# Side-chain swaps in a nanobody against a TfoX/Sxy family protein

The target is a TfoX/Sxy family protein from a Deltaproteobacteria bacterium.

Target sequence: MEKPTEAIVRLFHSLIPGDPAVERRSMFGMPCAFVNGQMFLGTFEDSLVLRVGPTRAAALHGEAGLAVFSPPRGGAWKEYLQVSPTLLGDNSRLPGLVDEALTFTAAAPPKKKAAPRRAPKQAPKT

Starting nanobody, numbered sequentially along the chain: QVQLVESGGGLVQTGDSLRLSCAASGRTDSLDVIGWFRQAPGKERELVAAIFIALGATYYADFAKGRFTISRDNAKNMLYLRMSSLKPEDTAVYYCAADSEDSYYSDDDDPAYWGQGTQVTVSS

Predicted structure:
């Protein structure tokens, strides 16, 4: 897995809604955003990943820079839209897609909230 | 809190297969991602393979594709790495690692939870 580029990371952070219910998390160094304990916006290599629901992801599949998320060696995740910014050509659509993903994910049944205790990130001695 | 314990490392020869195991305990029902890293002497730690549970994705580094298989047994809280066609370049300490929902974003890119590591040595 390639680390996300600085460009994708900057784009991700620029797209985070100001809603105080949004929580930023990291999955092995890939920034992600959650609402109600569920991811609605993430990064995967050089792409953004948005949880817009299966109807909307299917409807957008095949537009330039947009596809149903189909990770290598995994099955298609039908609720998730993969956005390739280099193929999209114009980032003006992204805030609207992110708002849609936030709305969809916030309406899903919430996960039980984990206690807000943070474990320090520690790597074994190199 | 999640605890991770690796096992299954050892000394093998070029071309051999080896299966690493990682026993997960604690709050394993809230994992976002779990996977394997490795670090060879004098080199940076690198991701080998991962199951991105929150995304439903499985990832392999280029050096692992076609040779390594990651799998998870949720009932036993076990993560496995089956390594085949091992090469001397695969010699490293292998670590199980995870992030969970009780870990939140920070500027540090490292996983929140780590095992102690298990040594794999591949002789020519």
């Amino acid at each position: 897995m390639e680390k996300p580029t600085e460009a994708i990371v900057r784009l991700f952070h620029s797209l985070i809604p100001g809603d105080p219910a949004v929580e930023r998390r990291s999955m092995f160094g890939m920034p992600c955003a959650f609402v109600n304990g569920q991811m609605f916006l993430g990064t995967f290599e050089d792409s953004l990943v948005l949880r817009v629901g299966p109807t909307r992801a299917a409807a957008l599949h095949g537009e330039a820079g947009l596809a149903v998320f189909s990770p290598p060696r995994g099955g298609a995740w039908k609720e998730y839209l993969q956005v390739s910014p280099t193929l999209l050509g114009d980032n003006s659509r992204l805030p609207g897609l992110v708002d849609e993903a936030l709305t969809f994910t916030a309406a899903a049944p919430p996960k039980k909230k984990a206690a807000p205790r943070r474990a320090p990130k520690q790597a074994p001695k190199t | 809190q999640v605890q991770l314990v690796e096992s299954g490392g050892g000394l093998v020869q070029t071309g051999d297969s080896l299966r690493l195991s990682c026993a997960a305990s604690g709050r394993t029902d809230s994992l976002d991602v779990i996977g394997w890293f490795r670090q060879a002497p004098g080199k940076e730690r690198e991701l080998v393979a991962a199951i991105f549970i929150a995304l439903g994705a499985t990832y392999y580094a280029d050096f692992a594709k076609g040779r390594f298989t990651i799998s998870r047994d949720n009932a036993k809280n076990m993560l496995y790495l089956r390594m085949s066609s091992l090469k001397p370049e695969d010699t490293a300490v292998y670590y199980c690692a995870a992030d969970s929902e009780d870990s939140y974003y920070s500027d540090d890119d490292d996983p929140a939870y780590w095992g102690q590591g298990t040594q794999v040595t591949v002789s020519s």

Every structure and outcome described here is computed, and none rests on measurement.

## Trial 1

Binder Tyr59 is swapped to Lys and Tyr104 to Phe. Tyr59, in CDR2, rests against target Met1 and hydrogen-bonds to its backbone; Tyr104, in CDR3, grazes target Arg24, Arg25 and Arg118.

This binder is predicted to fall far short of the reference, the best design so far, here the starting nanobody. No reliable pose emerges. Losing the ring against Met1 is a plausible cause, although neither swap is tested alone.

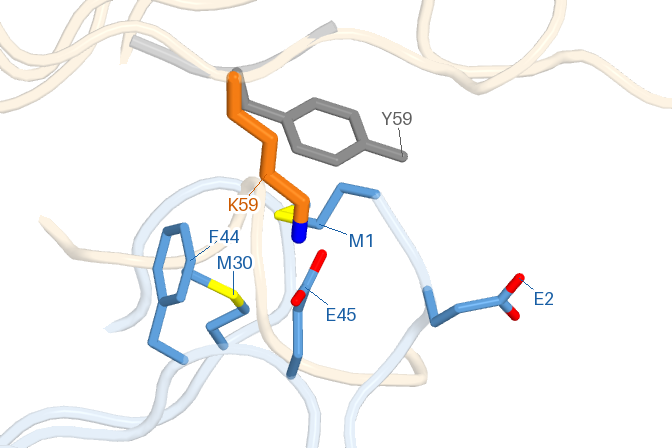
Binder Tyr59 to Lys near target Met1 and Phe44, with the old side chain gray, the new one orange and target residues blue. In every panel, a dashed line is a polar contact in that particular model; the text goes by what most predictions agree on, which may be fewer bonds.

## Trial 2

Binder Ala50 is swapped to Leu and Ser106 to Ala. Ala50, in CDR2, touches target Phe28, while Ser106 has no lasting contact.

The swaps greatly weaken predicted binding, and the complex cannot be modelled with confidence. Leucine may fill space that the Phe28 ring needs.

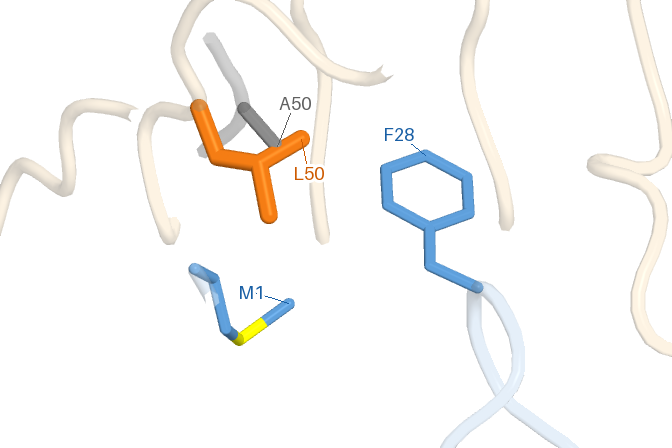
Binder Ala50 to Leu beside target Met1 and Phe28.

## Trial 3

The binder takes Gly56 to Asp and Ala97 to Val. Gly56 has no steady partner, whereas Ala97, in CDR3, lies against target Phe28.

The variant is expected to lose much of its affinity, and its placement is uncertain. Branched valine could crowd Phe28, or aspartate could disturb the CDR2 turn.

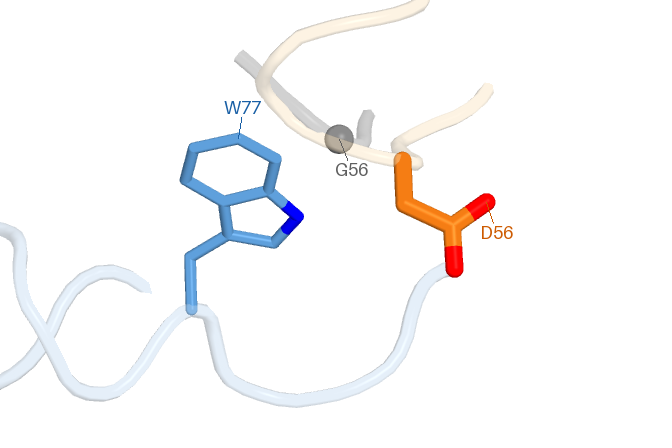
Binder Gly56 to Asp near target Trp77.

## Trial 4

Binder Phe52 is swapped to Asp, Ser103 to Asn and Tyr104 to Phe. Phe52, in CDR2, contacts target Met1, Met27 and Met30; the other two only brush target arginines.

This binder greatly underperforms the reference in the prediction, with no dependable pose. A carboxylate among three methionines is the likeliest problem, since burying a charge in nonpolar surroundings is costly.

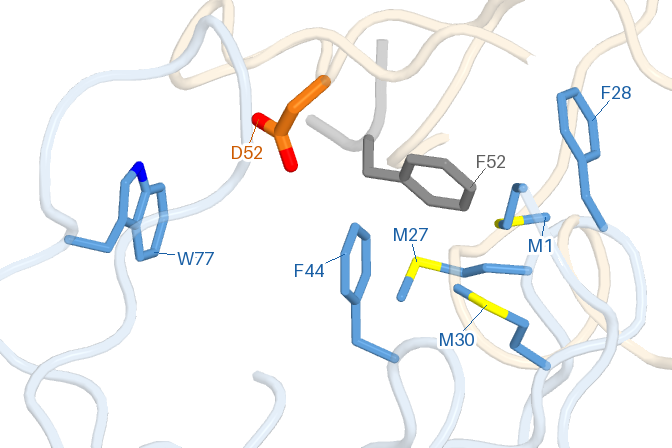
Binder Phe52 to Asp with target Met1, Met27 and Met30.

## Trial 5

The binder takes Tyr59 to Phe, Ala98 to His and Asp102 to Glu. Tyr59 hydrogen-bonds to the target Met1 backbone, Ala98 grazes target Phe28, and Asp102 skims target Arg117 and Arg118.

Together they sharply weaken modelled binding, leaving no trustworthy contacts. Phenylalanine lacks the hydrogen-bonding hydroxyl, and histidine adds bulk near Phe28; either could be responsible.

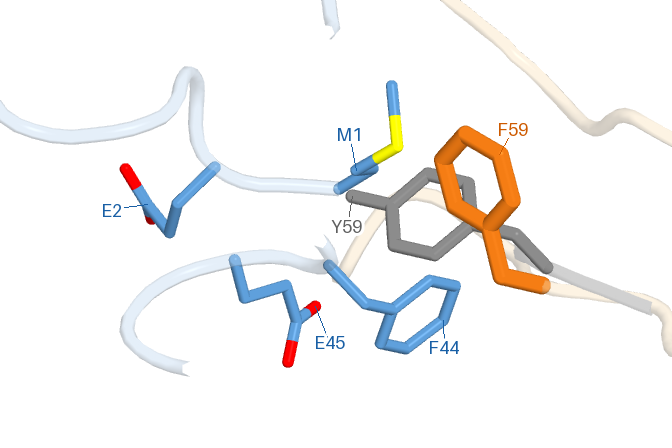
Binder Tyr59 to Phe near target Met1 and Phe44.

## Trial 6

In the binder's CDR1, Ser30 is swapped to Thr and Leu31 to Ile. Neither original residue contacts the target consistently.

The variant is predicted to gain affinity and becomes the reference. Thr30 just reaches target Lys112, and Ile31 has no steady partner. Binder Tyr105 loses its contact with target Arg25, and binder Asp109 its backbone hydrogen bond to target Gly29. These contacts do not explain the gain.

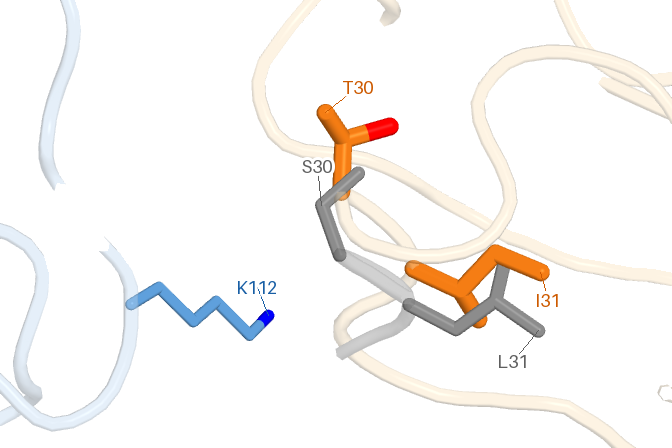
Binder Ser30 to Thr and Leu31 to Ile near target Lys112.

## Trial 7

The binder takes Ala54 to Gly, Asp99 to Arg and Asp109 to Tyr. Ala54 touches target Met27 and Phe34, and its backbone hydrogen-bonds to target Tyr80. Asp99 hydrogen-bonds to the target Phe28 backbone, while Asp109 grazes target Phe28 and Gly29.

This binder is computed to trail the reference by a wide margin and finds no reliable pose. Arginine probably cannot replace aspartate as a short hydrogen-bond acceptor, though the other swaps may contribute.

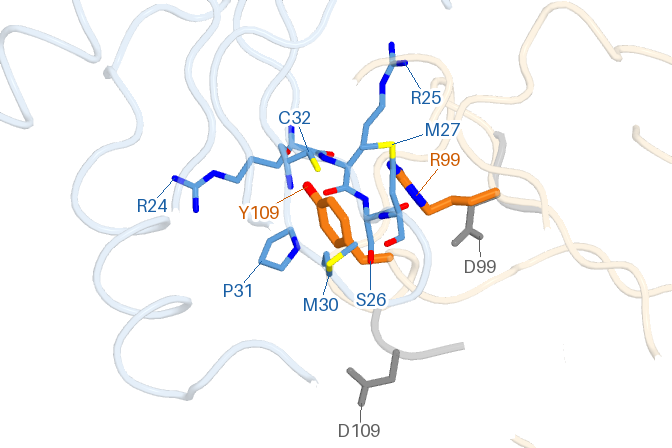
Binder Asp109 to Tyr and Asp99 to Arg near target Arg25, Ser26, Met27 and Pro31.

## Trial 8

Binder Thr58 is swapped to His and Tyr104 to Leu. Thr58 brushes target Pro71 and Pro72, and Tyr104 now leans on target Arg24.

The pair weakens predicted binding. His58 skims target Pro72, Arg73 and Gly74, while Leu104 meets target Glu23. A nonpolar leucine may suit this charged surface poorly, but its effect is not isolated.

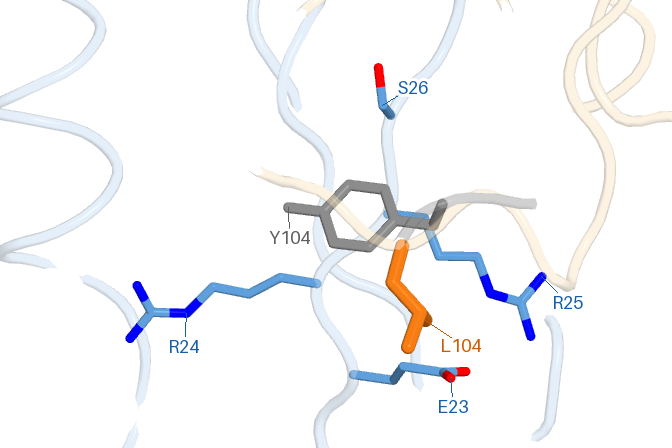
Binder Tyr104 to Leu near target Glu23 and Arg24.

## Trial 9

The binder takes Ile34 to Leu, Asp99 to Asn and Tyr104 to Asn. Ile34 grazes target Phe28, Asp99 bonds to that residue's backbone, and Tyr104 contacts target Arg24.

A large loss of affinity is expected. Leu34 still grazes Phe28, Asn99 touches it without the hydrogen bond, and Asn104 meets target Arg118. Binder Asp32 and Leu55 lose contact with target Phe34 and Met27, respectively. Together with trial 7, this suggests that the Asp99 hydrogen bond matters.

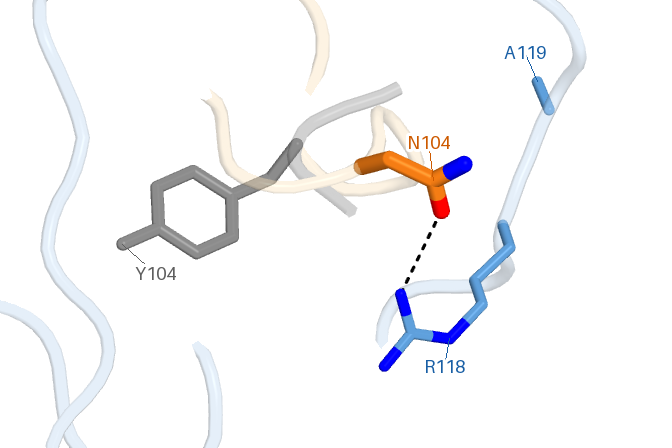
Binder Tyr104 to Asn near target Arg118 and Ala119.

## Trial 10

Binder Ala54 is swapped to Asp, Tyr105 to His and Asp109 to Arg. Ala54 engages target Met27, Phe34 and Tyr80. Tyr105 has no steady contact in this reference, and Asp109 skims target Phe28 and Gly29.

This binder is predicted to underperform the reference. In a shifted pose, Arg109 hydrogen-bonds to the backbones of target Pro4 and Gly29, His105 stays unengaged, and Asp54 only brushes target Lys111 and Lys112. Binder Asp32, Phe52 and Leu55 each lose a nonpolar partner. Charge at position 54 may cost more than the new bonds return.

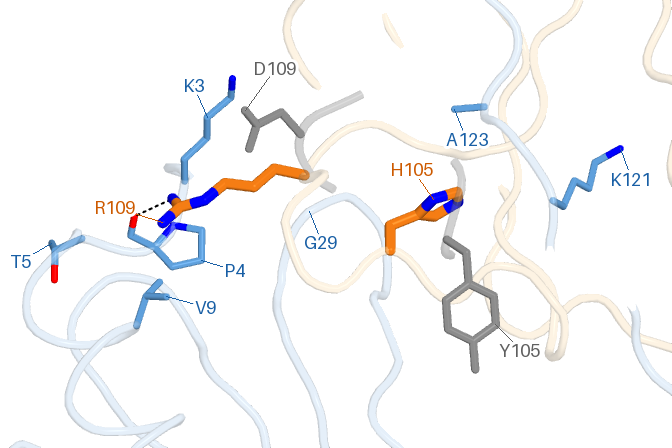
Binder Asp109 to Arg and Tyr105 to His near target Pro4, Val9 and Gly29.

## Trial 11

The binder takes Leu55 to Ala, Tyr104 to Glu and Ala112 to Gly. Leu55, in CDR2, touches target Met27 and Met39, and its backbone bonds to target Trp77. Tyr104 contacts target Arg24; Ala112 has no lasting partner.

The swaps strengthen predicted binding and are carried into the reference. The pose moves, with Ala55 resting on Trp77 and bonding through its backbone to target Tyr80. Glu104 and Gly112 make no steady contact. Binder Phe52 trades target Met1 for Trp77, binder Thr30 and Ile53 engage target Lys112, and binder Ala54 leaves Met27. A smaller residue at 55 may let CDR2 settle against Trp77, although the gain belongs to the three swaps jointly.

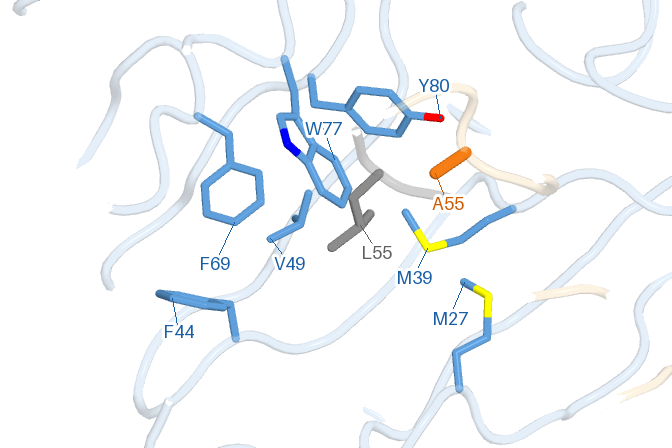
Binder Leu55 to Ala with target Met27, Met39, Trp77 and Tyr80.

## Trial 12

Binder Gly56 is swapped to Tyr and Tyr59 to His. Gly56 grazes target Lys111. Tyr59 contacts target Met1, Phe44 and Pro71 and retains its bond to the Met1 backbone.

The variant is predicted to lose affinity heavily. The pose shifts and Tyr56 lies against Lys111, while His59 keeps Met1 and Phe44 but loses Pro71 and the hydrogen bond. Binder Thr69 gains a bond to target Arg73, but binder Thr30 and Ile53 release target Lys112, and binder Ala55 releases target Trp77. All three replacements of Tyr59 accompany large losses, suggesting that both ring and hydroxyl count, though none is made alone.

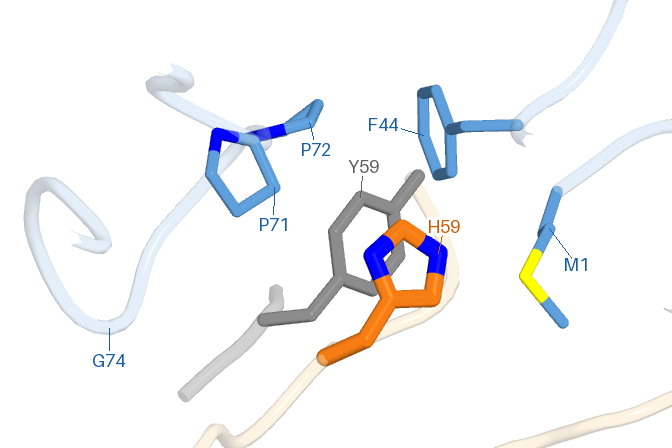
Binder Tyr59 to His with target Met1, Phe44 and Pro71.

## Trial 13

In CDR3, the binder takes Ser103 to Thr, Asp109 to Gly and Asp110 to Glu. Only Asp109 has a steady contact, with target Gly29.

This binder is predicted to outbind the reference and replaces it. Gly109 grazes target Phe28 and Gly29, and the other two remain unengaged. As the pose adjusts, binder Ala54 regains target Met27 and binder Tyr105 meets target Arg24. However, contacts with target Lys112 are lost, and binder Arg27 approaches the like-charged target Arg117. The benefit may be indirect, perhaps through a more flexible CDR3.

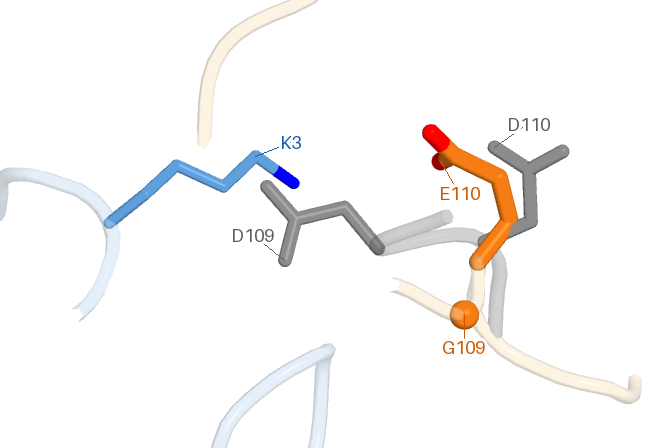
Binder Asp109 to Gly and Asp110 to Glu near target Lys3.

## Trial 14

In the binder's CDR1, Asp29 is swapped to Ser and Val33 to Ala. Asp29 forms a salt bridge with target Arg117, and Val33 touches target Met27 and Phe28.

The swaps leave predicted binding about unchanged and are not kept. Ser29 loses the bridge, while Ala33 retains both partners. Phe28 gains binder Phe52 as a neighbour and loses binder Ala97. Binder Arg27 no longer lies close to Arg117, so relieved repulsion may offset the lost attraction.

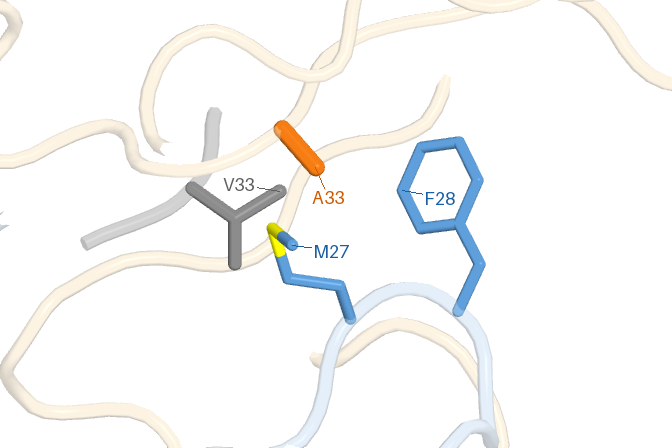
Binder Val33 to Ala beside target Met27 and Phe28.

## Trial 15

The binder takes Gly56 to Arg and Thr58 to Ile. Gly56 skims target Lys111, and the Thr58 backbone hydrogen-bonds to target Trp77.

The variant is expected to keep roughly the affinity of the reference, which stays in place. Despite a shifted pose, Ile58 preserves the bond, presumably because it needs only the backbone. Arg56 approaches the like-charged target Arg51 without evident net cost.

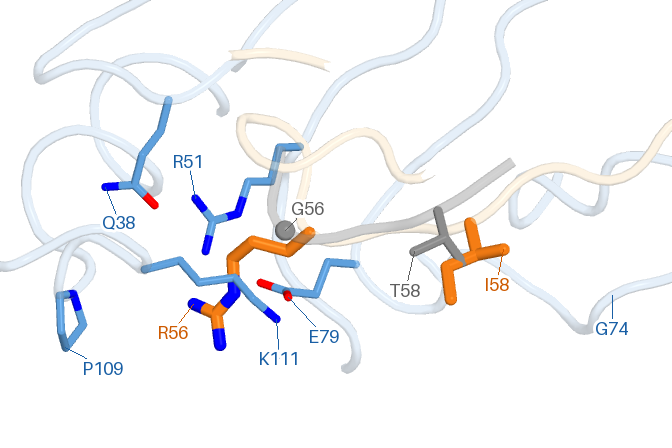
Binder Gly56 to Arg and Thr58 to Ile near target Arg51, Gly74 and Lys111.

## Best design and target preferences

The best design comes from trial 13 and is predicted to bind far better than the starting nanobody. It carries Ser30 to Thr, Leu31 to Ile, Leu55 to Ala, Ser103 to Thr, Tyr104 to Glu, Asp109 to Gly, Asp110 to Glu and Ala112 to Gly.

Final sequence: QVQLVESGGGLVQTGDSLRLSCAASGRTDTIDVIGWFRQAPGKERELVAAIFIAAGATYYADFAKGRFTISRDNAKNMLYLRMSSLKPEDTAVYYCAADSEDTEYSDDGEPGYWGQGTQVTVSS

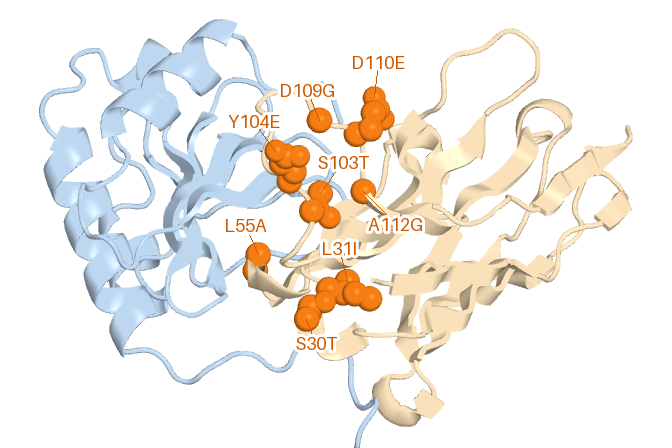
The final complex, with the target pale blue, the binder pale orange and side chains that differ from the start as orange spheres.

The predictions favor a nonpolar pocket for target Phe28, formed by binder Val33, Phe37, Leu47, Ala50, Ala97 and Pro111, with positions 50 and 97 kept small. They also favor binder Asp99 and Tyr59 for hydrogen bonds to the target backbone, and an aromatic Phe52 against target Met27, Met30 and Trp77. Small, uncharged residues appear to suit binder positions 54 and 55. Around this core, binder Asp32 pairs with target Arg25 and Lys113, and binder Tyr105 and Asp107 bond to target His13.

The predicted gains come from grouped swaps around the edge of the interface that preserve the core residues. The changes to avoid appear to be added bulk beside target Phe28, charge at binder positions 52 and 54, and replacement of binder Tyr59 or Asp99, even by a close chemical relative.